Researcher: The target is the DUF4440 domain-containing protein from Bacteria candidate phyla.
Target sequence: MKDEKWGEVLDRILTNFKVLSREQTKEGVSDIETLIFEAPIGKIKMVRTVKPVVLDKKIIGAHRRGKSAAQYEYIYSPDEKSSTLAVYREVGGEWEAVDADNLIK
Starting nanobody, the first parent: EVQLQESGGGLVQAGGSLRLSCAASGSTFSTKIMGWYRQAPGKQREVVAVISPKGRATYVDSVKGRFTISRDNAKNTVYLQMNSLKPEDTAVYYCNVLPLFPDADNEWGKGTLVTVSS

In silico complex, binder last:
Amino acid sequence: MKDEKWGEVLDRILTNFKVLSREQTKEGVSDIETLIFEAPIGKIKMVRTVKPVVLDKKIIGAHRRGKSAAQYEYIYSPDEKSSTLAVYREVGGEWEAVDADNLIK
Amino acid sequence: EVQLQESGGGLVQAGGSLRLSCAASGSTFSTKIMGWYRQAPGKQREVVAVISPKGRATYVDSVKGRFTISRDNAKNTVYLQMNSLKPEDTAVYYCNVLPLFPDADNEWGKGTLVTVSS
Repeated sequence: MKDEKWGEVLDRILTNFKVLSREQTKEGVSDIETLIFEAPIGKIKMVRTVKPVVLDKKIIGAHRRGKSAAQYEYIYSPDEKSSTLAVYREVGGEWEAVDADNLIK
Repeated sequence: EVQLQESGGGLVQAGGSLRLSCAASGSTFSTKIMGWYRQAPGKQREVVAVISPKGRATYVDSVKGRFTISRDNAKNTVYLQMNSLKPEDTAVYYCNVLPLFPDADNEWGKGTLVTVSS
């Protein structure tokens, strides 16, 4: 989900629902935004992950075949990014994954 | 996309029961959260019950204990069993894929009319 579409979805959420929490974190090269809000259908959690596009993957370090896993260095785009959206609904005290595309129409 | 057709409405006396059906077509029914909604004359359409792909149901307070939503993924069908019906349950009932936002661009069917007489 691109920044413009996310901005539109976020604006609609802030306009229509009570936001319970909104947090931004970083894990490695990924920027993660977690939003929890109250909707008539229960609590909704949205997790948006943005990371640089991988341009190349290089094996670093020599390893013997059989037992050792290869180590990799990732070369990232300086300006191209990819993003994903995961959506969950709280049911019975647990987060159940839901299809984001139909939910956020 | 999912195309939907509601049936099973009718006239019933207070305290009676009805079972509504929602026939769905389309390749993704089994992955969707499905819902029953109702709209009384001059009122906004409101959610009644929703059911997850795994069969977990959620109800609004006004119907808890009286209504049961269920699904049969093999038949692409969602049901609403309505017991202990009251005059205030009178409405046109609709099924749809669950919209999150009030202004969602869902396509709604004609619905099925439920009339509960006192």

Modeller: Every structure and every binding effect discussed here is a computed prediction; none is a measurement.

Researcher: Statement: in CDR1 of the binder, p.Ile33Asp would impair recognition of the target. True?

Modeller: Not true; recognition is predicted to improve, so this variant becomes the parent. Ile33 packs against the target's Val98, whereas Asp33 forms a salt bridge with the target's Arg89. The pairing of opposite charges probably helps. Binder Arg56 also gains a salt bridge with target Glu96, while Phe101 and Pro102 each lose a contact, with target Ile13 and Asn16.

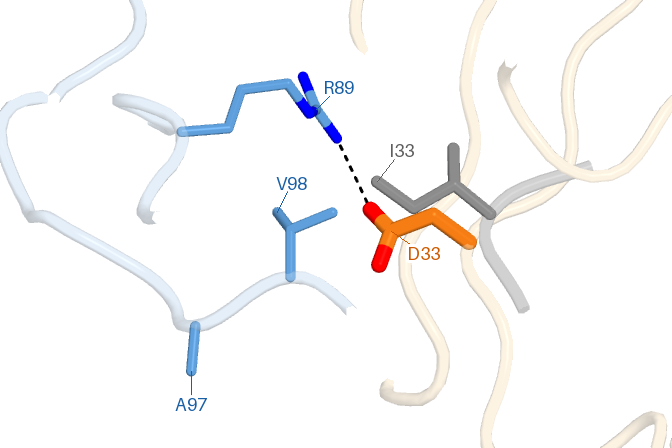
Close-up of p.Ile33Asp, with the old side chain gray, the new one orange and target residues Arg89, Ala97 and Val98 blue. These views use one predicted model apiece and draw its polar contacts as dashes; the text counts only contacts that most of the models share.

Researcher: For my report I need a short answer: what is the expected effect of p.Thr28Ser, also in CDR1, on binding?

Modeller: Expected to have no effect, so the parent stays. Neither Thr28 nor Ser28 has a steady contact with the target. The substitution removes one methyl group and keeps the hydroxyl, a small change away from the contact surface. Binder Leu100 picks up packing on target Ile41, with no visible benefit.

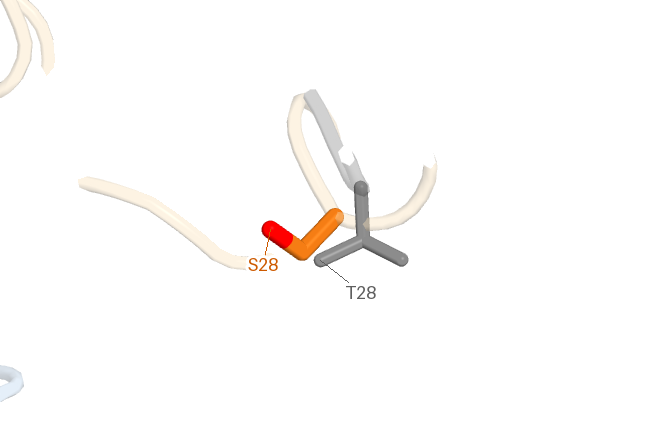
Close-up of p.Thr28Ser, where no target residue is close enough to be drawn.

Researcher: Moving to CDR3, does p.Leu100Asn sacrifice binding strength?

Modeller: Yes, a large loss of strength is predicted, and the parent is kept. Leu100 packs on the target's Phe17, Phe37 and Leu103, and its backbone hydrogen-bonds with the backbone of Leu103. Asn100 has no reliably modelled position, so its own contacts are unknown. A likely reason for the loss is that a polar side chain suits these greasy neighbours poorly.

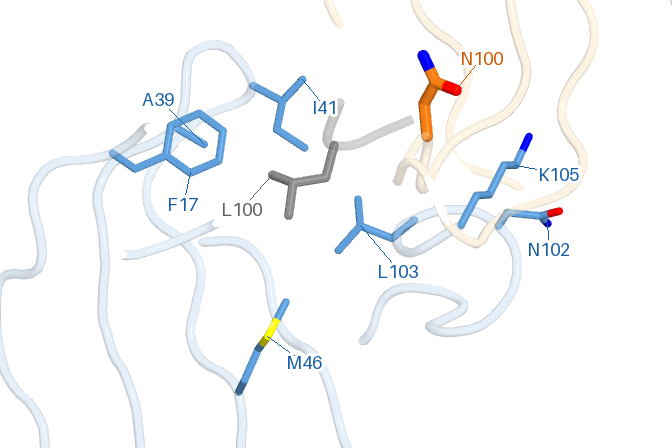
Close-up of p.Leu100Asn laid onto the parent's pose, with target residues Phe17, Ala39, Ile41, Met46, Asn102, Leu103 and Lys105.

Researcher: Identify the impact of p.Phe101Val, one position along in CDR3, on the binding strength of this binder.

Modeller: Binding strength is predicted to decrease greatly, so the parent is unchanged. In the parent, Phe101 lies against the target's Arg12 and Phe17. Valine is still hydrophobic but much smaller and has no aromatic ring, so it probably cannot fill the same space. The model does not settle on a trustworthy placement for this variant.

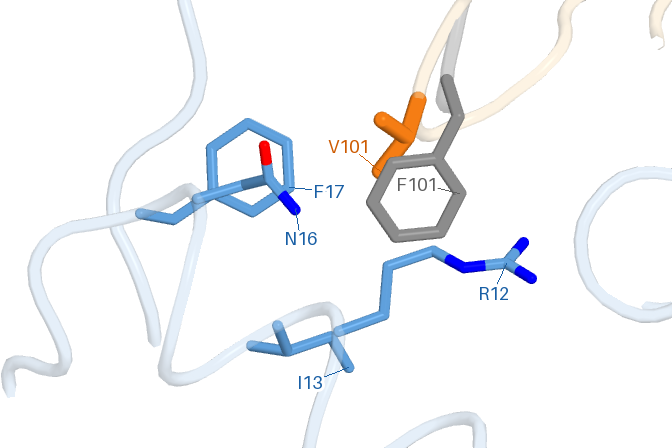
Close-up of p.Phe101Val, with target residues Arg12, Ile13, Asn16 and Phe17.

Researcher: Back at position 100, does p.Leu100Gly make this binder stickier to the target?

Modeller: No, it is predicted to be far less sticky, and the parent remains. Glycine has no side chain to replace leucine's packing on target Phe17, Phe37 and Leu103, which is the probable reason. It may also loosen the loop. Here too the computed complex is too uncertain to read new contacts from.

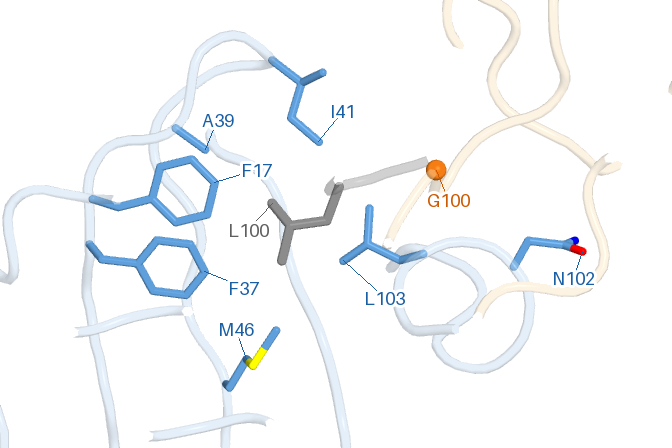
Close-up of p.Leu100Gly laid onto the parent's pose, with target residues Phe17, Phe37, Ala39, Ile41, Met46, Asn102 and Leu103.

Researcher: Tell me whether p.Leu100Pro leaves the binder binding the target better or worse than the parent.

Modeller: Much worse, by prediction, so the parent holds. Proline is nonpolar, like leucine, but its side chain is a compact ring tied to the backbone. It probably cannot reproduce both leucine's packing and the backbone hydrogen bond with target Leu103. That remains an inference, because the variant's pose is not dependable.

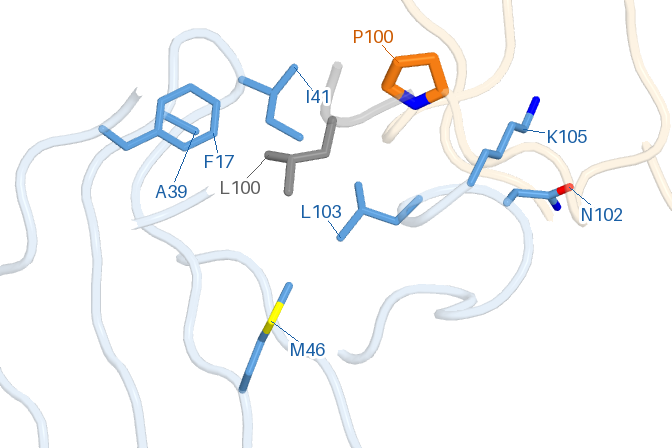
Close-up of p.Leu100Pro laid onto the parent's pose, with target residues Phe17, Ala39, Ile41, Met46, Asn102, Leu103 and Lys105.

Researcher: Statement: p.Ala104Pro, further along CDR3, would impair recognition of the target. True?

Modeller: Not true; recognition is predicted to improve, and this variant is the new parent. Neither Ala104 nor Pro104 has a steady contact with the target, so any benefit is indirect. Proline is rigid and may steady the loop. In the new model, binder Val50 and Leu100 both pack on target Ile41, and Phe101 packs on Ile13.

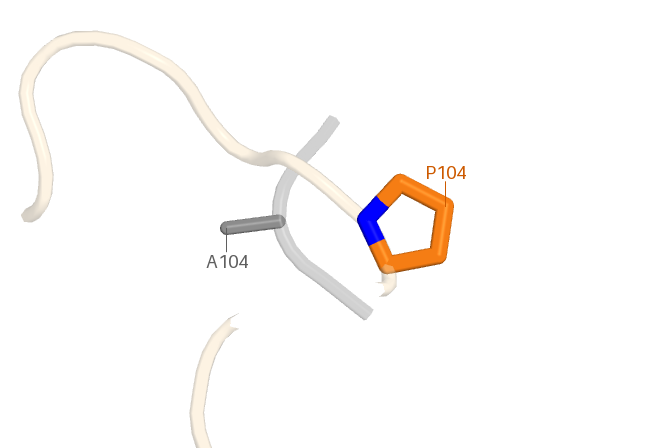
Close-up of p.Ala104Pro, where no target residue is close enough to be drawn.

Researcher: For my report, briefly: what is the expected effect on binding of p.Asp33Gly, at the CDR1 position already changed once?

Modeller: Expected to diminish binding, so the parent stays. Asp33 holds a salt bridge with target Arg89, and Gly33, having no side chain, touches nothing steadily. Losing that charge pair is a plausible cause. New contacts arise elsewhere, from binder Ser52 to target Glu96 and from Glu107 to Lys105, but they do not appear to compensate. Phe101 also loses its packing on target Ile13.

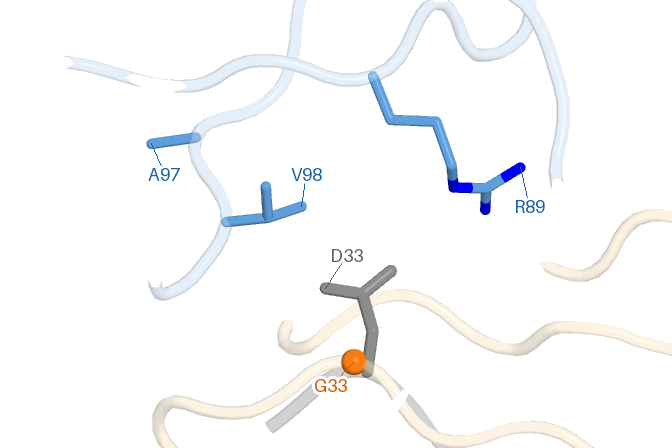
Close-up of p.Asp33Gly, with target residues Arg89, Ala97 and Val98.

Researcher: In CDR2, does p.Thr58Gln sacrifice binding strength?

Modeller: No, strength is predicted to be preserved, though not improved, so the parent is kept. Thr58 hydrogen-bonds to target Arg89, and so does Gln58. Both side chains are polar and uncharged, which fits the even result. Around them, binder Leu98 gains packing on Arg89, while Val50 loses its contact there, Arg56 its salt bridge with Glu96, and Phe101 its packing on Asn16.

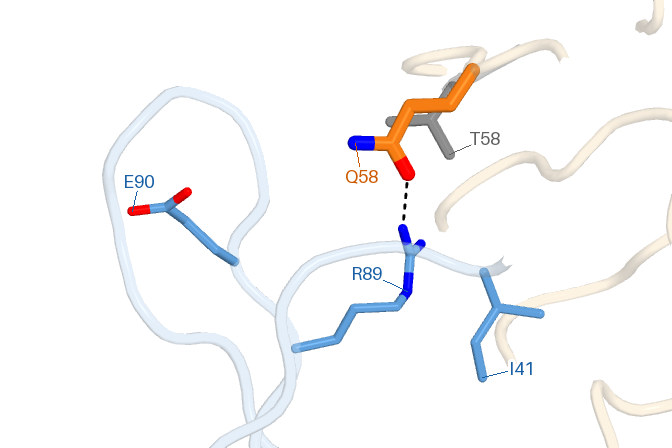
Close-up of p.Thr58Gln, with target residues Ile41, Arg89 and Glu90.

Researcher: Identify the impact of p.Leu100Ile on the binding strength of this binder.

Modeller: Binding strength is predicted to decrease greatly; the parent does not change. Ile100 still packs on the target's Phe17, Phe37 and Leu103, but the contact with Ile41 and the backbone hydrogen bond with Leu103 are gone. Isoleucine matches leucine in size and greasiness and differs in where it branches, so shape probably matters here as well as hydrophobicity.

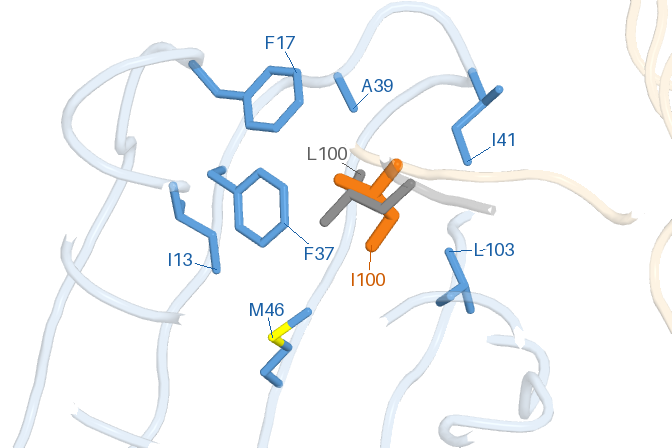
Close-up of p.Leu100Ile, with target residues Ile13, Phe17, Phe37, Ala39, Ile41, Met46 and Leu103.

Researcher: Does p.Thr58Trp make this binder stickier to the target?

Modeller: No, much less sticky, according to the prediction, and the parent stands. Thr58's hydrogen bond to target Arg89 disappears, and Trp58 packs on Ile41 instead. Tryptophan is far bulkier than threonine, and its size probably disturbs the fit. In CDR3, Asp103 loses its salt bridge with target Arg12 and Phe101 its contact with Asn16; Lys32 gains packing on Asn102.

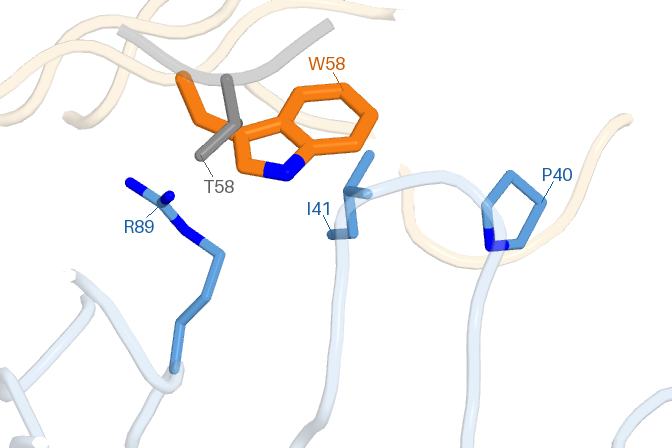
Close-up of p.Thr58Trp, with target residues Pro40, Ile41 and Arg89.

Researcher: Tell me whether p.Phe101Asn leaves the binder binding the target better or worse than the parent.

Modeller: Much worse, as modelled, so the parent stays in place. Phe101 now packs on four target residues: Arg12, Ile13, Asn16 and Phe17. Asparagine is small and polar, with no aromatic ring, and is unlikely to replace that broad hydrophobic surface. No position for Asn101 can be assigned with confidence.

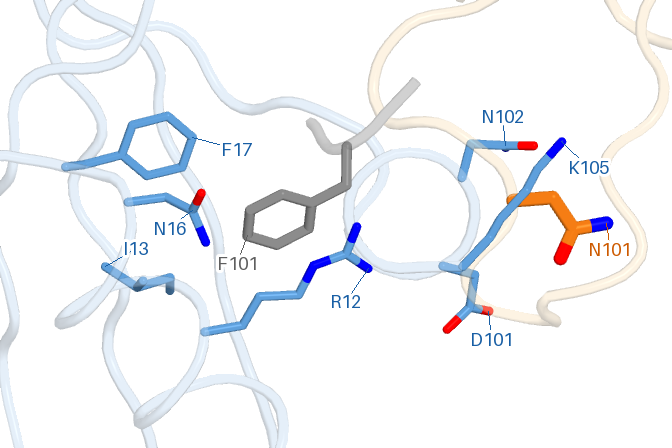
Close-up of p.Phe101Asn laid onto the parent's pose, with target residues Arg12, Ile13, Asn16, Phe17, Asp101, Asn102 and Lys105.

Researcher: Statement: p.Asp33Trp would impair recognition of the target. True?

Modeller: True, recognition is predicted to be strongly impaired, and the parent remains. The substitution removes the negative charge that pairs with target Arg89 and puts in a large aromatic side chain. This variant fares worse against the parent than glycine does at the same position, so bulk is probably a problem in addition to the lost charge. The modelled pose is too doubtful to show where Trp33 goes.

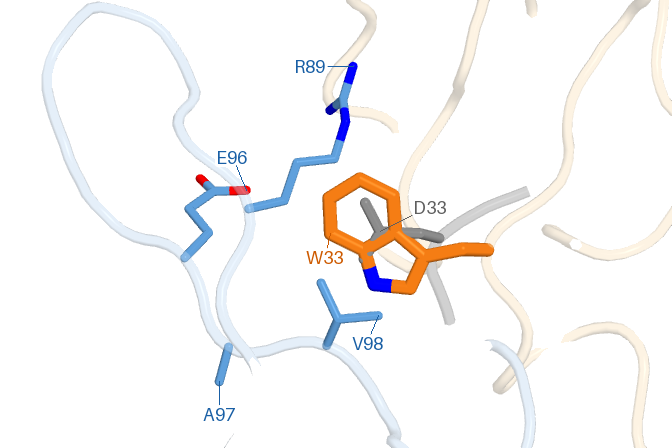
Close-up of p.Asp33Trp, with target residues Arg89, Glu96, Ala97 and Val98.

Researcher: A short answer for my report: what is the expected effect of p.Phe101Gln on binding?

Modeller: Expected to diminish binding greatly, so the parent is retained. Glutamine is longer than asparagine but still polar and without a ring. It probably makes a poor substitute for phenylalanine against target Arg12, Ile13, Asn16 and Phe17. Again, the prediction gives no firm placement for the new side chain.

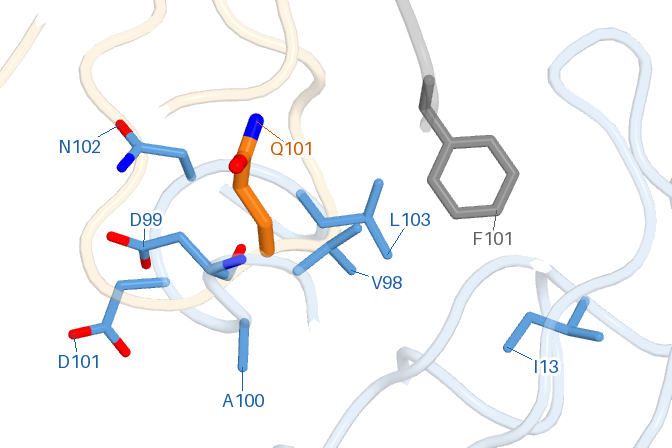
Close-up of p.Phe101Gln laid onto the parent's pose, with target residues Ile13, Val98, Asp99, Ala100, Asp101, Asn102 and Leu103.

Researcher: Does p.Thr58Asp sacrifice binding strength?

Modeller: No, strength is predicted to be preserved, and the parent stays because nothing is gained. The hydrogen bond from Thr58 to target Arg89 becomes a salt bridge from Asp58. Meanwhile binder Arg56 loses both its hydrogen bond to the backbone of Val91 and its salt bridge with Glu96. The gain and the losses may roughly cancel.

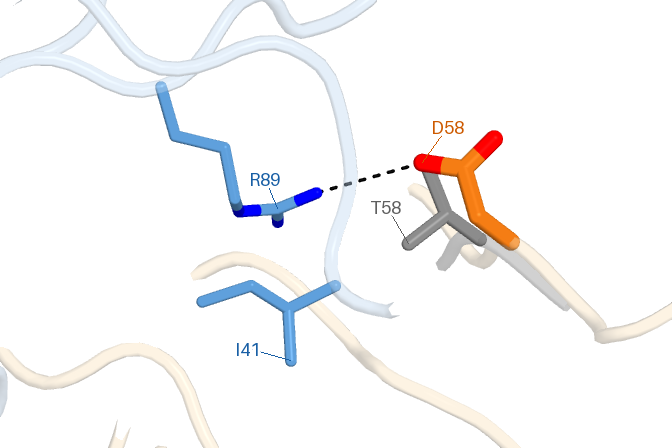
Close-up of p.Thr58Asp, with target residues Ile41 and Arg89.

Researcher: Identify the impact of p.Leu100Phe on the binding strength of this binder.

Modeller: Binding strength is predicted to decrease greatly, and the parent is unchanged. Phe100 packs on target Ile44 and gives up all of leucine's contacts: Phe17, Phe37, Ile41 and Leu103, including the backbone hydrogen bond. The larger aromatic ring probably does not fit leucine's place. Binder Thr31, Lys32 and Val60 gain contacts, with Asp99, Asp99 and Pro40 respectively, but these do not rescue the variant.

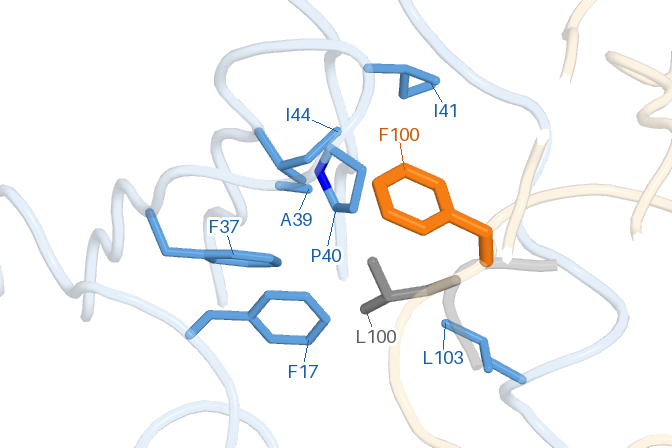
Close-up of p.Leu100Phe, with target residues Phe17, Phe37, Ala39, Pro40, Ile41, Ile44 and Leu103.

Researcher: Does p.Pro99Arg, in CDR3, make this binder stickier to the target?

Modeller: Yes, much stickier, by prediction, and this variant becomes the parent. The contacts at the site do not explain it. Pro99 only grazes target Asn102 and Leu103, and Arg99 sits near Lys105, a like charge that should be unfavourable if anything. Elsewhere, binder Thr58 gains packing on Ile41, Val60 on Pro40 and Glu107 on Lys105, while Val47, Leu100 and Phe101 each lose a contact. The cause stays open.

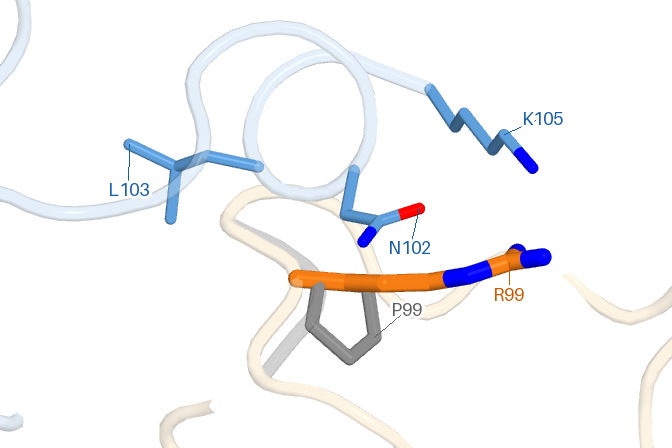
Close-up of p.Pro99Arg, with target residues Asn102, Leu103 and Lys105.

Researcher: Tell me whether p.Asp33Pro leaves the binder binding the target better or worse than the parent.

Modeller: Neither; predicted binding looks about equal, so the parent is kept. Pro33 loses the salt bridge with target Arg89 and makes only slight contact with Val98. Lys32 and Arg56 also lose salt bridges, with Asp99 and Glu96, and Thr58 its packing on Ile41. Val47 gains packing on Pro40, and Leu100 on Ile41. In this parent, then, the Asp33 salt bridge does not seem indispensable, and the contacts do not show what makes up for it.

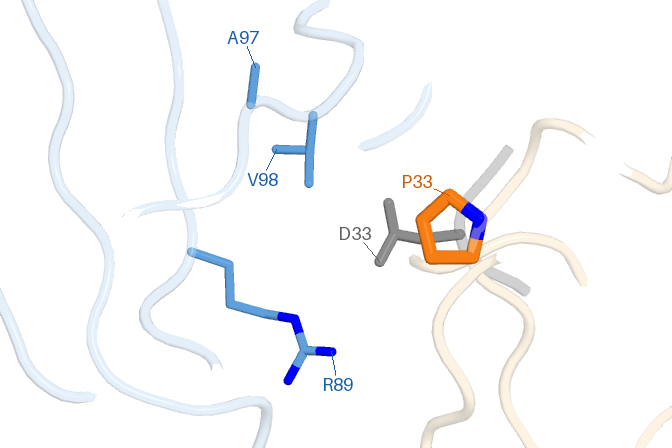
Close-up of p.Asp33Pro, with target residues Arg89, Ala97 and Val98.

Researcher: Which design is the overall best?

Modeller: The parent carrying p.Ile33Asp, p.Ala104Pro and p.Pro99Arg, which is predicted to bind far better than the starting nanobody.
Final sequence: EVQLQESGGGLVQAGGSLRLSCAASGSTFSTKDMGWYRQAPGKQREVVAVISPKGRATYVDSVKGRFTISRDNAKNTVYLQMNSLKPEDTAVYYCNVLRLFPDPDNEWGKGTLVTVSS

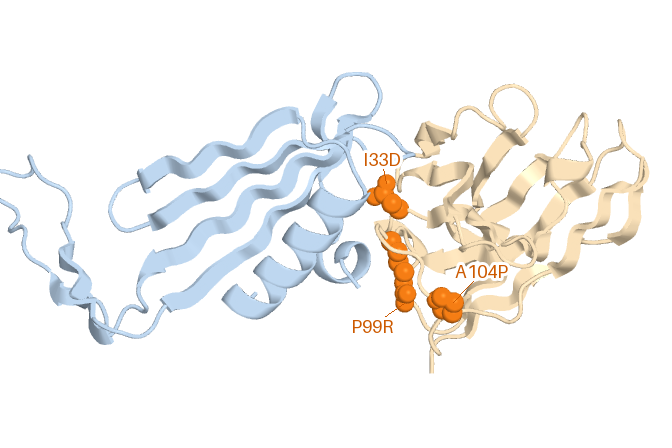
The whole final complex, with the target pale blue, the binder pale orange and the side chains that differ from the start as orange spheres.

Researcher: What does this target want from a binder?

Modeller: Above all, the predictions favor two hydrophobic anchors in CDR3. Position 100 wants leucine, set among the target's Phe17, Phe37 and Leu103; asparagine, glycine, proline, isoleucine and phenylalanine are all predicted to be far worse. Position 101 wants phenylalanine, against Arg12, Ile13 and Phe17; valine, asparagine and glutamine all fall far short.

Researcher: And the polar side of the interface?

Modeller: Target Arg89 favors a modest polar or acidic partner. At position 58, threonine, glutamine and aspartate are predicted to be about equal, while tryptophan is much worse. At position 33, aspartate improves on isoleucine and beats glycine and especially tryptophan, yet proline matches it once Arg99 is present, so the acid is favored but not essential. Arg56, which reaches Val91 and Glu96, and Asp103, which pairs with Arg12, look useful in the final model, but neither is tested by substitution.

Researcher: What about the two remaining changes?

Modeller: Pro104 and Arg99 are both favored, Arg99 strongly, but neither gain is explained by direct contacts, so they are weak grounds for a general rule. What to avoid is clearer: polar or reshaped side chains at position 100, loss of the aromatic ring at 101, and tryptophan at 33 or 58.